Student: The target is a bacterial PhnB-like domain-containing protein, with this sequence: MHVRTVTHLNFNGNARAALAFYHQLFGGQQVLVSYAQAGRSQEAIDPQHVIWGQVSDTEGNALLMAYDVQAGVDWHPGQRAFFVSLRGDDEDTVRALWAGLADGGDVLQALTASQWSPLYGMVRDRFGVTWVVDVQAPRSPQ

The starting design is an antibody Fv: VH: QITLKESGPTLVKPTQTLTLTCTVSGFSLTDYFVNWIRQPPGKALEWLGVINHFGIAAYNAAFMSRLTITKDNSKNQVVLTMNNMDPVDTATYYCARDRFIGTNGSFAYWGQGTLVTVSS VL: DIQMTQSPSSLSASVGDRVTITCKASQDIGKYLAWYQQKPGKAPKLLIYDASKRFTGVPDRFSGSGYGTDFTFTISSLQPEDIATYFCQQGYKFPITFGQGTKLEIK

Backbone model:
Amino acid sequence: MHVRTVTHLNFNGNARAALAFYHQLFGGQQVLVSYAQAGRSQEAIDPQHVIWGQVSDTEGNALLMAYDVQAGVDWHPGQRAFFVSLRGDDEDTVRALWAGLADGGDVLQALTASQWSPLYGMVRDRFGVTWVVDVQAPRSPQ
Amino acid sequence: QITLKESGPTLVKPTQTLTLTCTVSGFSLTDYFVNWIRQPPGKALEWLGVINHFGIAAYNAAFMSRLTITKDNSKNQVVLTMNNMDPVDTATYYCARDRFIGTNGSFAYWGQGTLVTVSS
Amino acid sequence: DIQMTQSPSSLSASVGDRVTITCKASQDIGKYLAWYQQKPGKAPKLLIYDASKRFTGVPDRFSGSGYGTDFTFTISSLQPEDIATYFCQQGYKFPITFGQGTKLEIK
Repeated sequence: MHVRTVTHLNFNGNARAALAFYHQLFGGQQVLVSYAQAGRSQEAIDPQHVIWGQVSDTEGNALLMAYDVQAGVDWHPGQRAFFVSLRGDDEDTVRALWAGLADGGDVLQALTASQWSPLYGMVRDRFGVTWVVDVQAPRSPQ
Repeated sequence: QITLKESGPTLVKPTQTLTLTCTVSGFSLTDYFVNWIRQPPGKALEWLGVINHFGIAAYNAAFMSRLTITKDNSKNQVVLTMNNMDPVDTATYYCARDRFIGTNGSFAYWGQGTLVTVSS
Repeated sequence: DIQMTQSPSSLSASVGDRVTITCKASQDIGKYLAWYQQKPGKAPKLLIYDASKRFTGVPDRFSGSGYGTDFTFTISSLQPEDIATYFCQQGYKFPITFGQGTKLEIK
């Protein structure tokens, strides 16, 4: 079975800035298509808004996608329907990514040890996206 | 084993609509972007547009008013439609794919190209 | 749109010579530059991607360098089969744009 899922973020005009931030943070590749570039300006609040964008890793796997809401569609950021999990296997890497996400953000739970992970935390970034961050360690705490 | 092949008419009259089909093999259209690029005789390559793995197209503004790119993932086909052809549109038309999944920075795989002549 | 300007537009060289072609981008494109070889009647062939990385099967005599706006393509020892037109291409931003090409001939 060849089914894949990718987080697809919806913004109200700042998807371009958000994707640039995530690309700077995660590295890899970024692709952006505006409503104007797609020939769909009449659907957009601003033709330069993003109809589709993606940040991918160095292997080409999508890390996340994003777009800006069309004209005439209500947009609400939501509260707690879902979060994005960021799981690393290296504590130093996870701490660095956390620092980037937390800069300009709102720390909901500090990045610290838990019963099940050497590092666990929760942060809402400067674009309003909530991340649950942990280290995926192979060892069991006993 | 990765192949792309352009097919369609080789002669089109001015004002007519050109339809070209790119048939792909050895990869899935759900993983890769496919680009259309043309080359007028003796001139530089011109990028026309791309369709991503979701079916969202992006177009070169110079052609956007008369260009549509669509695809059918199950048939392994990407279709270029260009309205209101003019003799200046005479060119070899290529479809091409990036070297890497989910990116569009370098075209490692090209079709052989098809020459489309626009004349009365 | 990002304009790609190649220099020279044509050149002649002898077998064994070192050949250098330059490409200038009208704005910073980082490493996202590719070089292609095109022979008459054929599709372009990718030689170099990410400014300096050789594509699979490309001989060692082909190399690239540069970052930002100024890029160089080099053939270290020209061979008879290298007669072709060479193009640079930026892959940084839509629309994708190509240099106008450099026609290389053997003396």

How does it sit on the target?

Tutor: The structures and effects on binding all come from computation rather than experiment. Numbering runs sequentially along each chain. Heavy-chain Phe33, Asn52, His53, Phe54 and Ile56 gather around target Trp52, while light-chain Phe94 lies against target Val31 and Val33. Heavy-chain Asp31 forms a salt bridge with target Arg4, and heavy-chain Tyr59 makes a backbone-to-backbone hydrogen bond with target Gln37. CDR-H3 reaches the target loop containing Glu59 and Gly60. Each variant is compared with the template, the best design so far.

Student: What happens with heavy-chain F33V/A57K?

Tutor: Phe33, in CDR-H1, rests on target Val31 and Trp52, while Ala57, in CDR-H2, only grazes target Val33, Gln37 and Ala38. The modelled interface deteriorates sharply, and no reliable binding arrangement emerges. Valine may be too small to cover that hydrophobic patch, though the lysine could also be responsible.

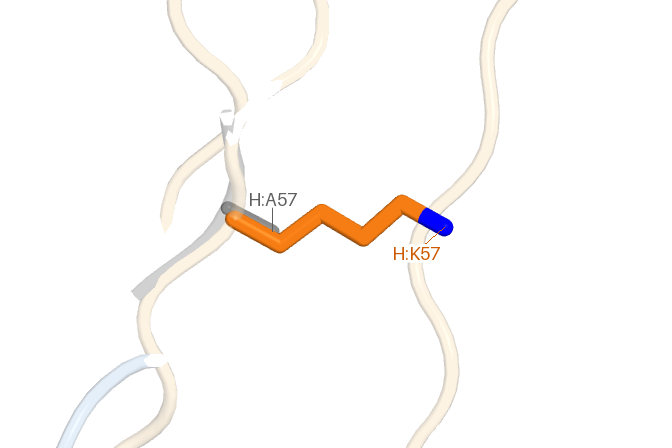
Heavy-chain A57K has no target residue near enough to draw; close-ups show old side chains in gray, new ones in orange and target residues in blue. Here and below, any dashes link polar atoms that lie close in one sampled model; the text goes by what most predictions agree on, which may be fewer bonds.

Student: And light-chain Y32F?

Tutor: This CDR-L1 tyrosine leans against target Gln29. The variant is expected to be a much weaker binder, and its placement is uncertain. Only a hydroxyl is removed, and the starting contacts don't explain so large an effect.

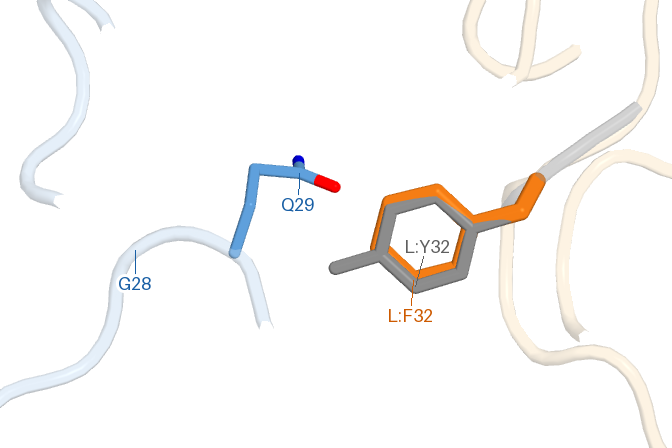
Light-chain Y32F is laid onto the template's pose beside target Gly28 and Gln29.

Student: What about heavy-chain I56N/F100N/T103D?

Tutor: Ile56 touches target Trp52. In CDR-H3, Phe100 meets target Glu59 and Gly60, and Thr103 meets target Gln29. The modelled interface deteriorates badly, leaving no trustworthy contacts to inspect. Losing hydrophobic contact with the tryptophan is one plausible cause, but the mutations cannot be judged separately.

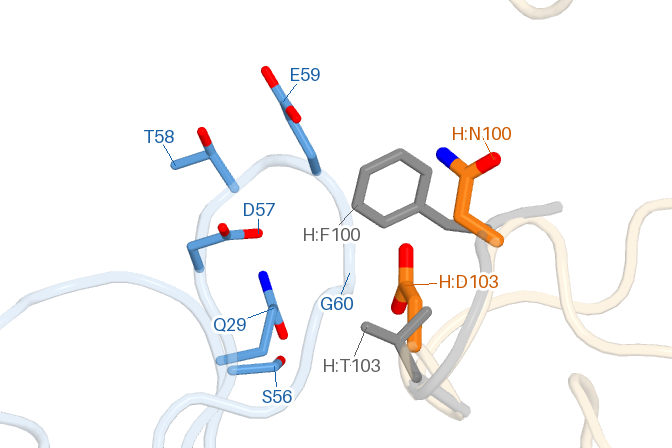
Heavy-chain T103D and F100N are overlaid on the template's pose, with target Gln29 and Ser56 through Gly60.

Student: How does heavy-chain F54M/A58V/G102F fare?

Tutor: Phe54 contacts target Trp52 and Met65, Ala58 contacts target Val33, and the Gly102 backbone hydrogen-bonds to target Gln54. This is expected to be a weaker binder, with no dependable pose. Removing an aromatic ring, or crowding positions that held small residues, might disturb the fit.

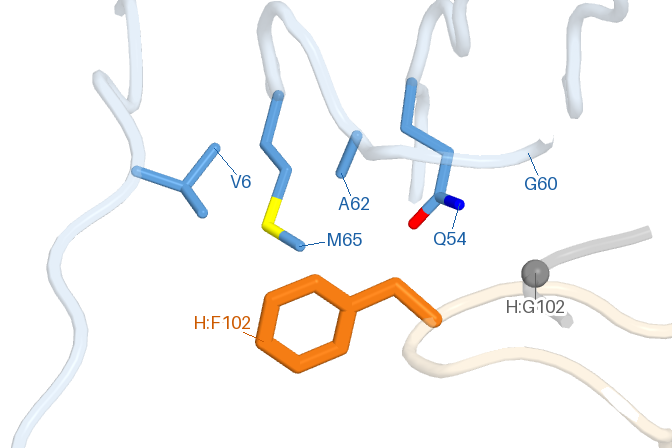
Heavy-chain G102F appears with target Val6, Gln54, Gly60, Ala62 and Met65.

Student: What does heavy-chain I101K do?

Tutor: Ile101 sits against target Gly60. The modelled interface improves, so I101K enters the template. The lysine only brushes that glycine, and light-chain Tyr32 loses its packing against target Gln29, so the contacts offer no clear explanation. Perhaps a flexible, charged side chain suits the edge of this polar loop better than a hydrophobic one.

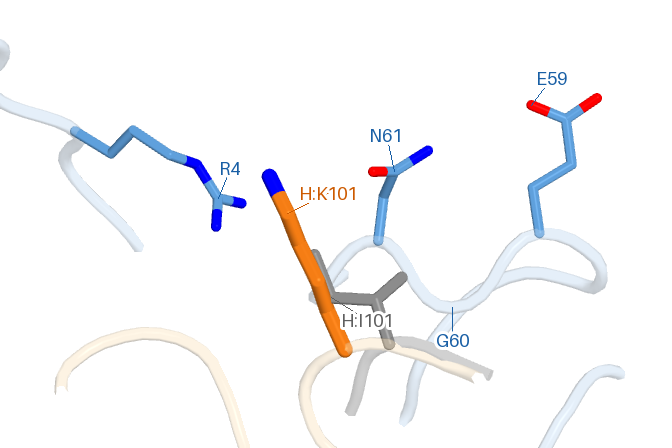
Heavy-chain I101K is shown with target Arg4, Glu59, Gly60 and Asn61.

Student: And heavy-chain I56V/Y59P on that template?

Tutor: Ile56 lies on target Trp52, and Tyr59 touches target Ala38 besides bonding to the backbone of target Gln37. The modelled interface deteriorates greatly, and the antibody cannot be placed with confidence. Proline lacks an amide hydrogen and restricts the backbone, which could disrupt that pairing. The shorter valine may also lose packing.

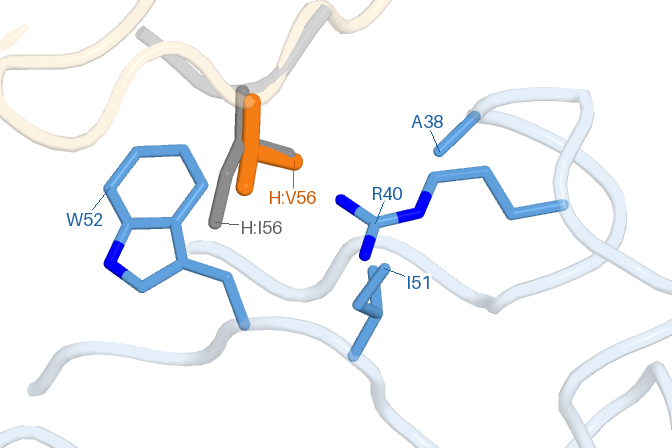
Heavy-chain I56V is drawn with target Ala38, Arg40, Ile51 and Trp52.

Student: What about heavy-chain N104I?

Tutor: Asn104, in CDR-H3, has no consistent contact with the target. The modelled interface is essentially unchanged, and the template keeps asparagine. The isoleucine just reaches target Val31, perhaps too lightly to matter, while heavy-chain Lys101 comes near target Arg4, another positive charge.

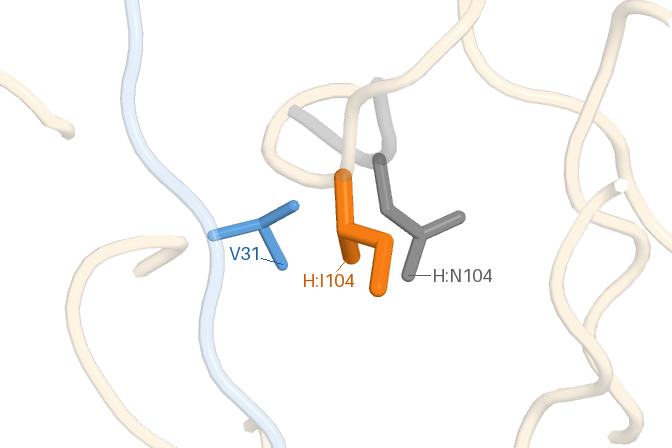
Heavy-chain N104I is shown beside target Val31.

Student: How about heavy-chain F33I with light-chain F94E?

Tutor: Heavy-chain Phe33 covers target Val31 and Trp52, and light-chain Phe94, in CDR-L3, covers target Val31 and Val33. A far weaker binder is expected, with no credible pose. Both rings leave a hydrophobic surface where burying glutamate would probably be costly, although neither mutation is tested alone.

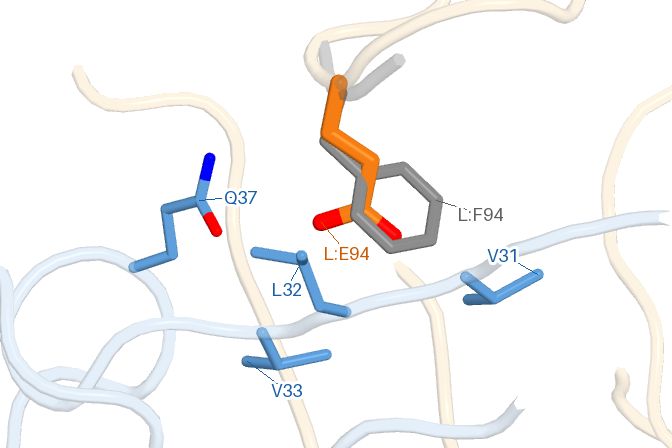
Light-chain F94E is laid onto the template's pose near target Val31, Leu32, Val33 and Gln37.

Student: What comes of heavy-chain N52D?

Tutor: In this template, Asn52 makes only glancing contact with target Trp52. The modelled interface deteriorates severely, and the new contacts are uncertain. Since aspartate is nearly the same size, the likely problem is a negative charge beside the hydrophobic patch.

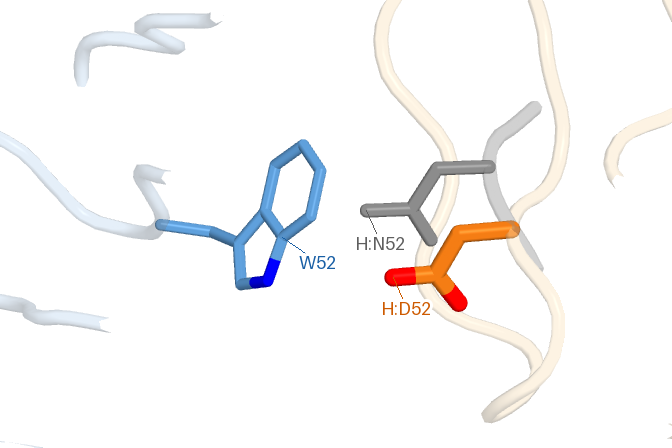
Heavy-chain N52D appears next to target Trp52.

Student: And heavy-chain H53Q/Y59R?

Tutor: His53 rests on target Trp52, while Tyr59 bonds to the target's Gln37 backbone and touches its Ala38. This variant is expected to be a much weaker binder, and no convincing pose is found. A long, charged arginine may sit poorly against that target helix, but this pair alone cannot assign the blame.

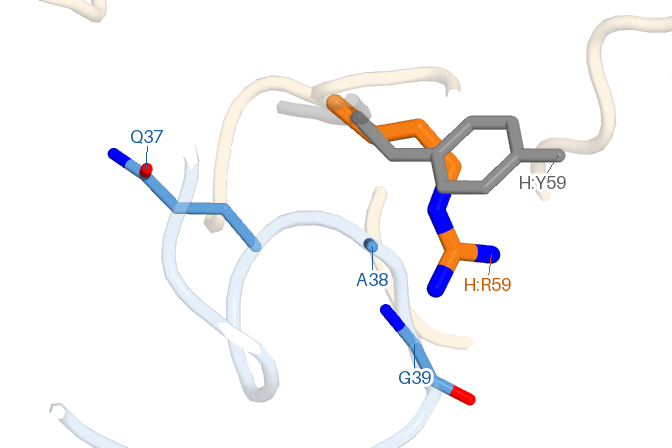
Heavy-chain Y59R is drawn with target Gln37, Ala38 and Gly39.

Student: What about heavy-chain N52Q/F100L with light-chain Y32F?

Tutor: Heavy-chain Asn52 skims target Trp52, heavy-chain Phe100 contacts target Glu59, and light-chain Tyr32 now hydrogen-bonds to the backbone of target Gly28. The modelled interface holds about level, so the template stays. Heavy-chain Gln52 keeps the faint contact, and Leu100 lies against target Gln29, Glu59 and Gly60. Light-chain Phe32 meets target His23, and heavy-chain Lys101 approaches target Arg4. Y32F is tolerated here, so its earlier cost seems to depend on the surrounding sequence.

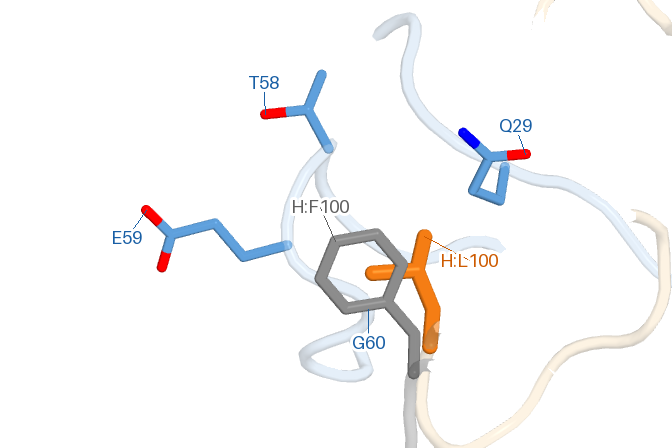
Heavy-chain F100L is shown with target Gln29, Thr58, Glu59 and Gly60.

Student: How does heavy-chain H53Q/F100Q turn out?

Tutor: His53 contacts target Trp52, and Phe100 contacts target Glu59. The variant is expected to be a stronger binder, and both mutations join the template. Gln100 keeps that contact and hydrogen-bonds to the backbone of target Thr58 and Glu59, while Gln53 lightly touches target Trp52, Gln54 and Met65. Light-chain Tyr32 regains target Gln29, though heavy-chain Lys101 nears target Arg4.

An amide can satisfy a loop's exposed backbone groups as a phenyl ring cannot, which may explain the gain, but neither mutation is isolated. The result also casts suspicion on Y59R in the earlier pair.

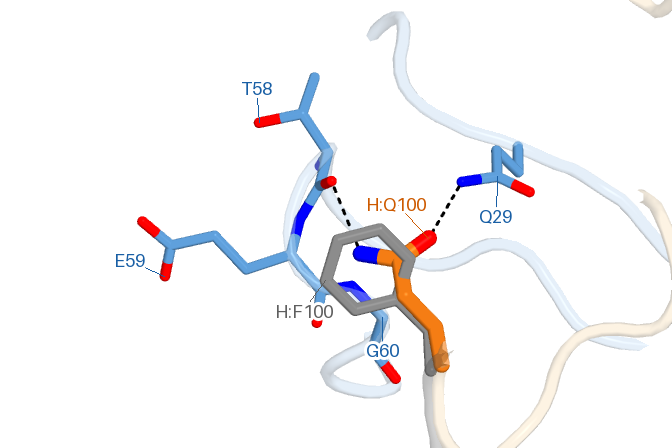
Heavy-chain F100Q appears with target Gln29, Thr58, Glu59 and Gly60.

Student: And heavy-chain Y59L with light-chain Y32L?

Tutor: Heavy-chain Tyr59 still engages target Gln37 and Ala38. Light-chain Tyr32 hydrogen-bonds to the target's His23 and Gly28 backbone and leans on its Gln29. The modelled interface changes little, and neither mutation is kept. Heavy-chain Leu59 preserves the backbone bond, which needs no ring. Light-chain Leu32 loses steady contact, while heavy-chain Lys101 gains packing against target Gly60 and Asn61 and a hydrogen bond to the latter, possibly compensating.

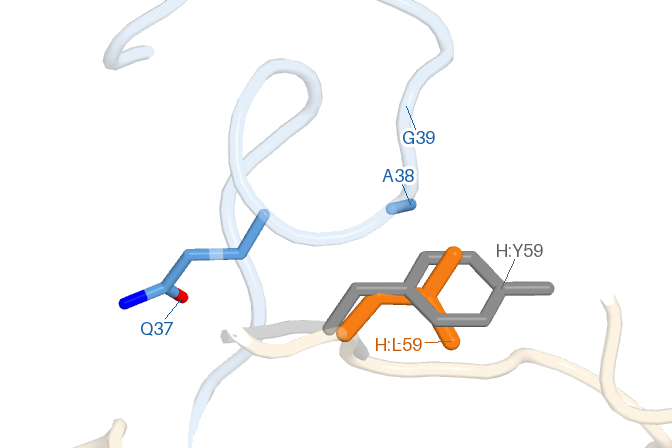
Heavy-chain Y59L is shown beside target Gln37, Ala38 and Gly39.

Student: What does heavy-chain K101P do?

Tutor: Lys101 sits near the like charge of target Arg4. Predicted binding is about the same, so the template retains lysine. Proline grazes target Glu59 and Gly60, and heavy-chain framework Met64 loses contact with target Gly39. Relief of repulsion might offset that loss, and a positive charge appears unnecessary here.

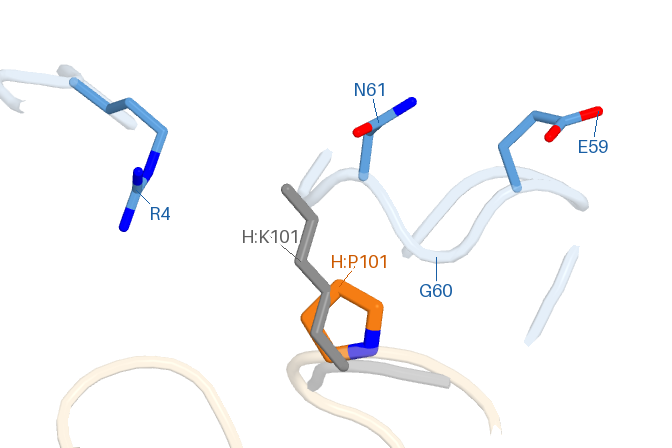
Heavy-chain K101P is drawn with target Arg4, Glu59, Gly60 and Asn61.

Student: What about heavy-chain N104I with light-chain K53N/K93E?

Tutor: Heavy-chain Asn104 now brushes target Val31, while light-chain Lys53 and Lys93, in CDR-L2 and CDR-L3, make no lasting target contact. The modelled interface improves, and this becomes the template. Heavy-chain Ile104 settles against target Val31, but the new light-chain residues still lack steady contacts. Heavy-chain Lys101 touches target Gly60 and hydrogen-bonds to target Asn61, while heavy-chain Gln100 loses its bond to target Glu59. Hydrophobic packing may help, yet N104I alone was neutral on an earlier template, so the light chain's reduced positive charge or the intervening mutations may matter too.

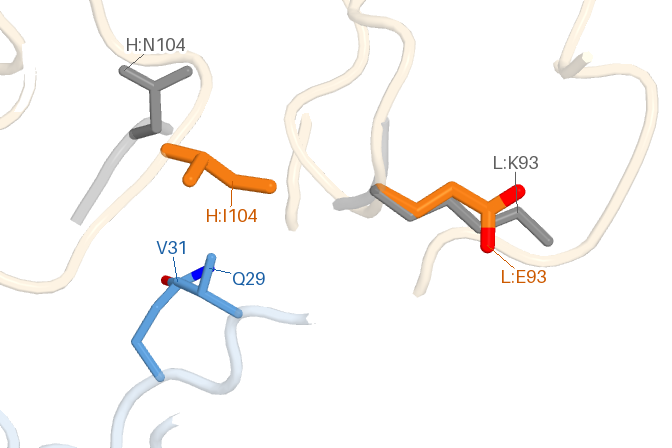
Heavy-chain N104I and light-chain K93E appear with target Gln29 and Val31.

Student: Which design is best overall?

Tutor: It carries heavy-chain H53Q/F100Q/I101K/N104I and light-chain K53N/K93E: VH: QITLKESGPTLVKPTQTLTLTCTVSGFSLTDYFVNWIRQPPGKALEWLGVINQFGIAAYNAAFMSRLTITKDNSKNQVVLTMNNMDPVDTATYYCARDRQKGTIGSFAYWGQGTLVTVSS VL: DIQMTQSPSSLSASVGDRVTITCKASQDIGKYLAWYQQKPGKAPKLLIYDASNRFTGVPDRFSGSGYGTDFTFTISSLQPEDIATYFCQQGYEFPITFGQGTKLEIK

It is expected to be a much stronger binder than the starting design, though confidence in its predicted interface is moderate.

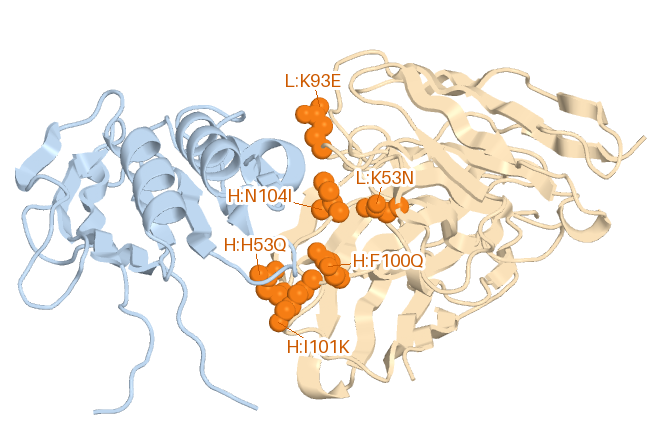
The whole final complex shows the target in pale blue, the binder in pale orange and the mutated side chains as orange spheres.

Student: So what does this target want from a binder?

Tutor: The predictions favor hydrophobic cover over target Val31, Val33 and Trp52, supplied by heavy-chain Phe33, Phe54, Ile56, Ala58 and Ile104 and light-chain Phe94. Around it they favor polar partners: heavy-chain Asp31 for target Arg4, heavy-chain Gln53 hydrogen-bonding to target Gln54, and heavy-chain Gln100 and Lys101 along the target loop from Thr58 to Asn61, although proline also serves at 101. Heavy-chain position 59 pairs its backbone with target Gln37 as either tyrosine or leucine, and the value of light-chain Tyr32 depends on context.

They argue against a negative charge at heavy-chain position 52. More tentatively, because those mutations come in combinations, they discourage shrinking or charging the hydrophobic cluster, adding bulk at heavy-chain Gly102, and placing proline or arginine at heavy-chain position 59.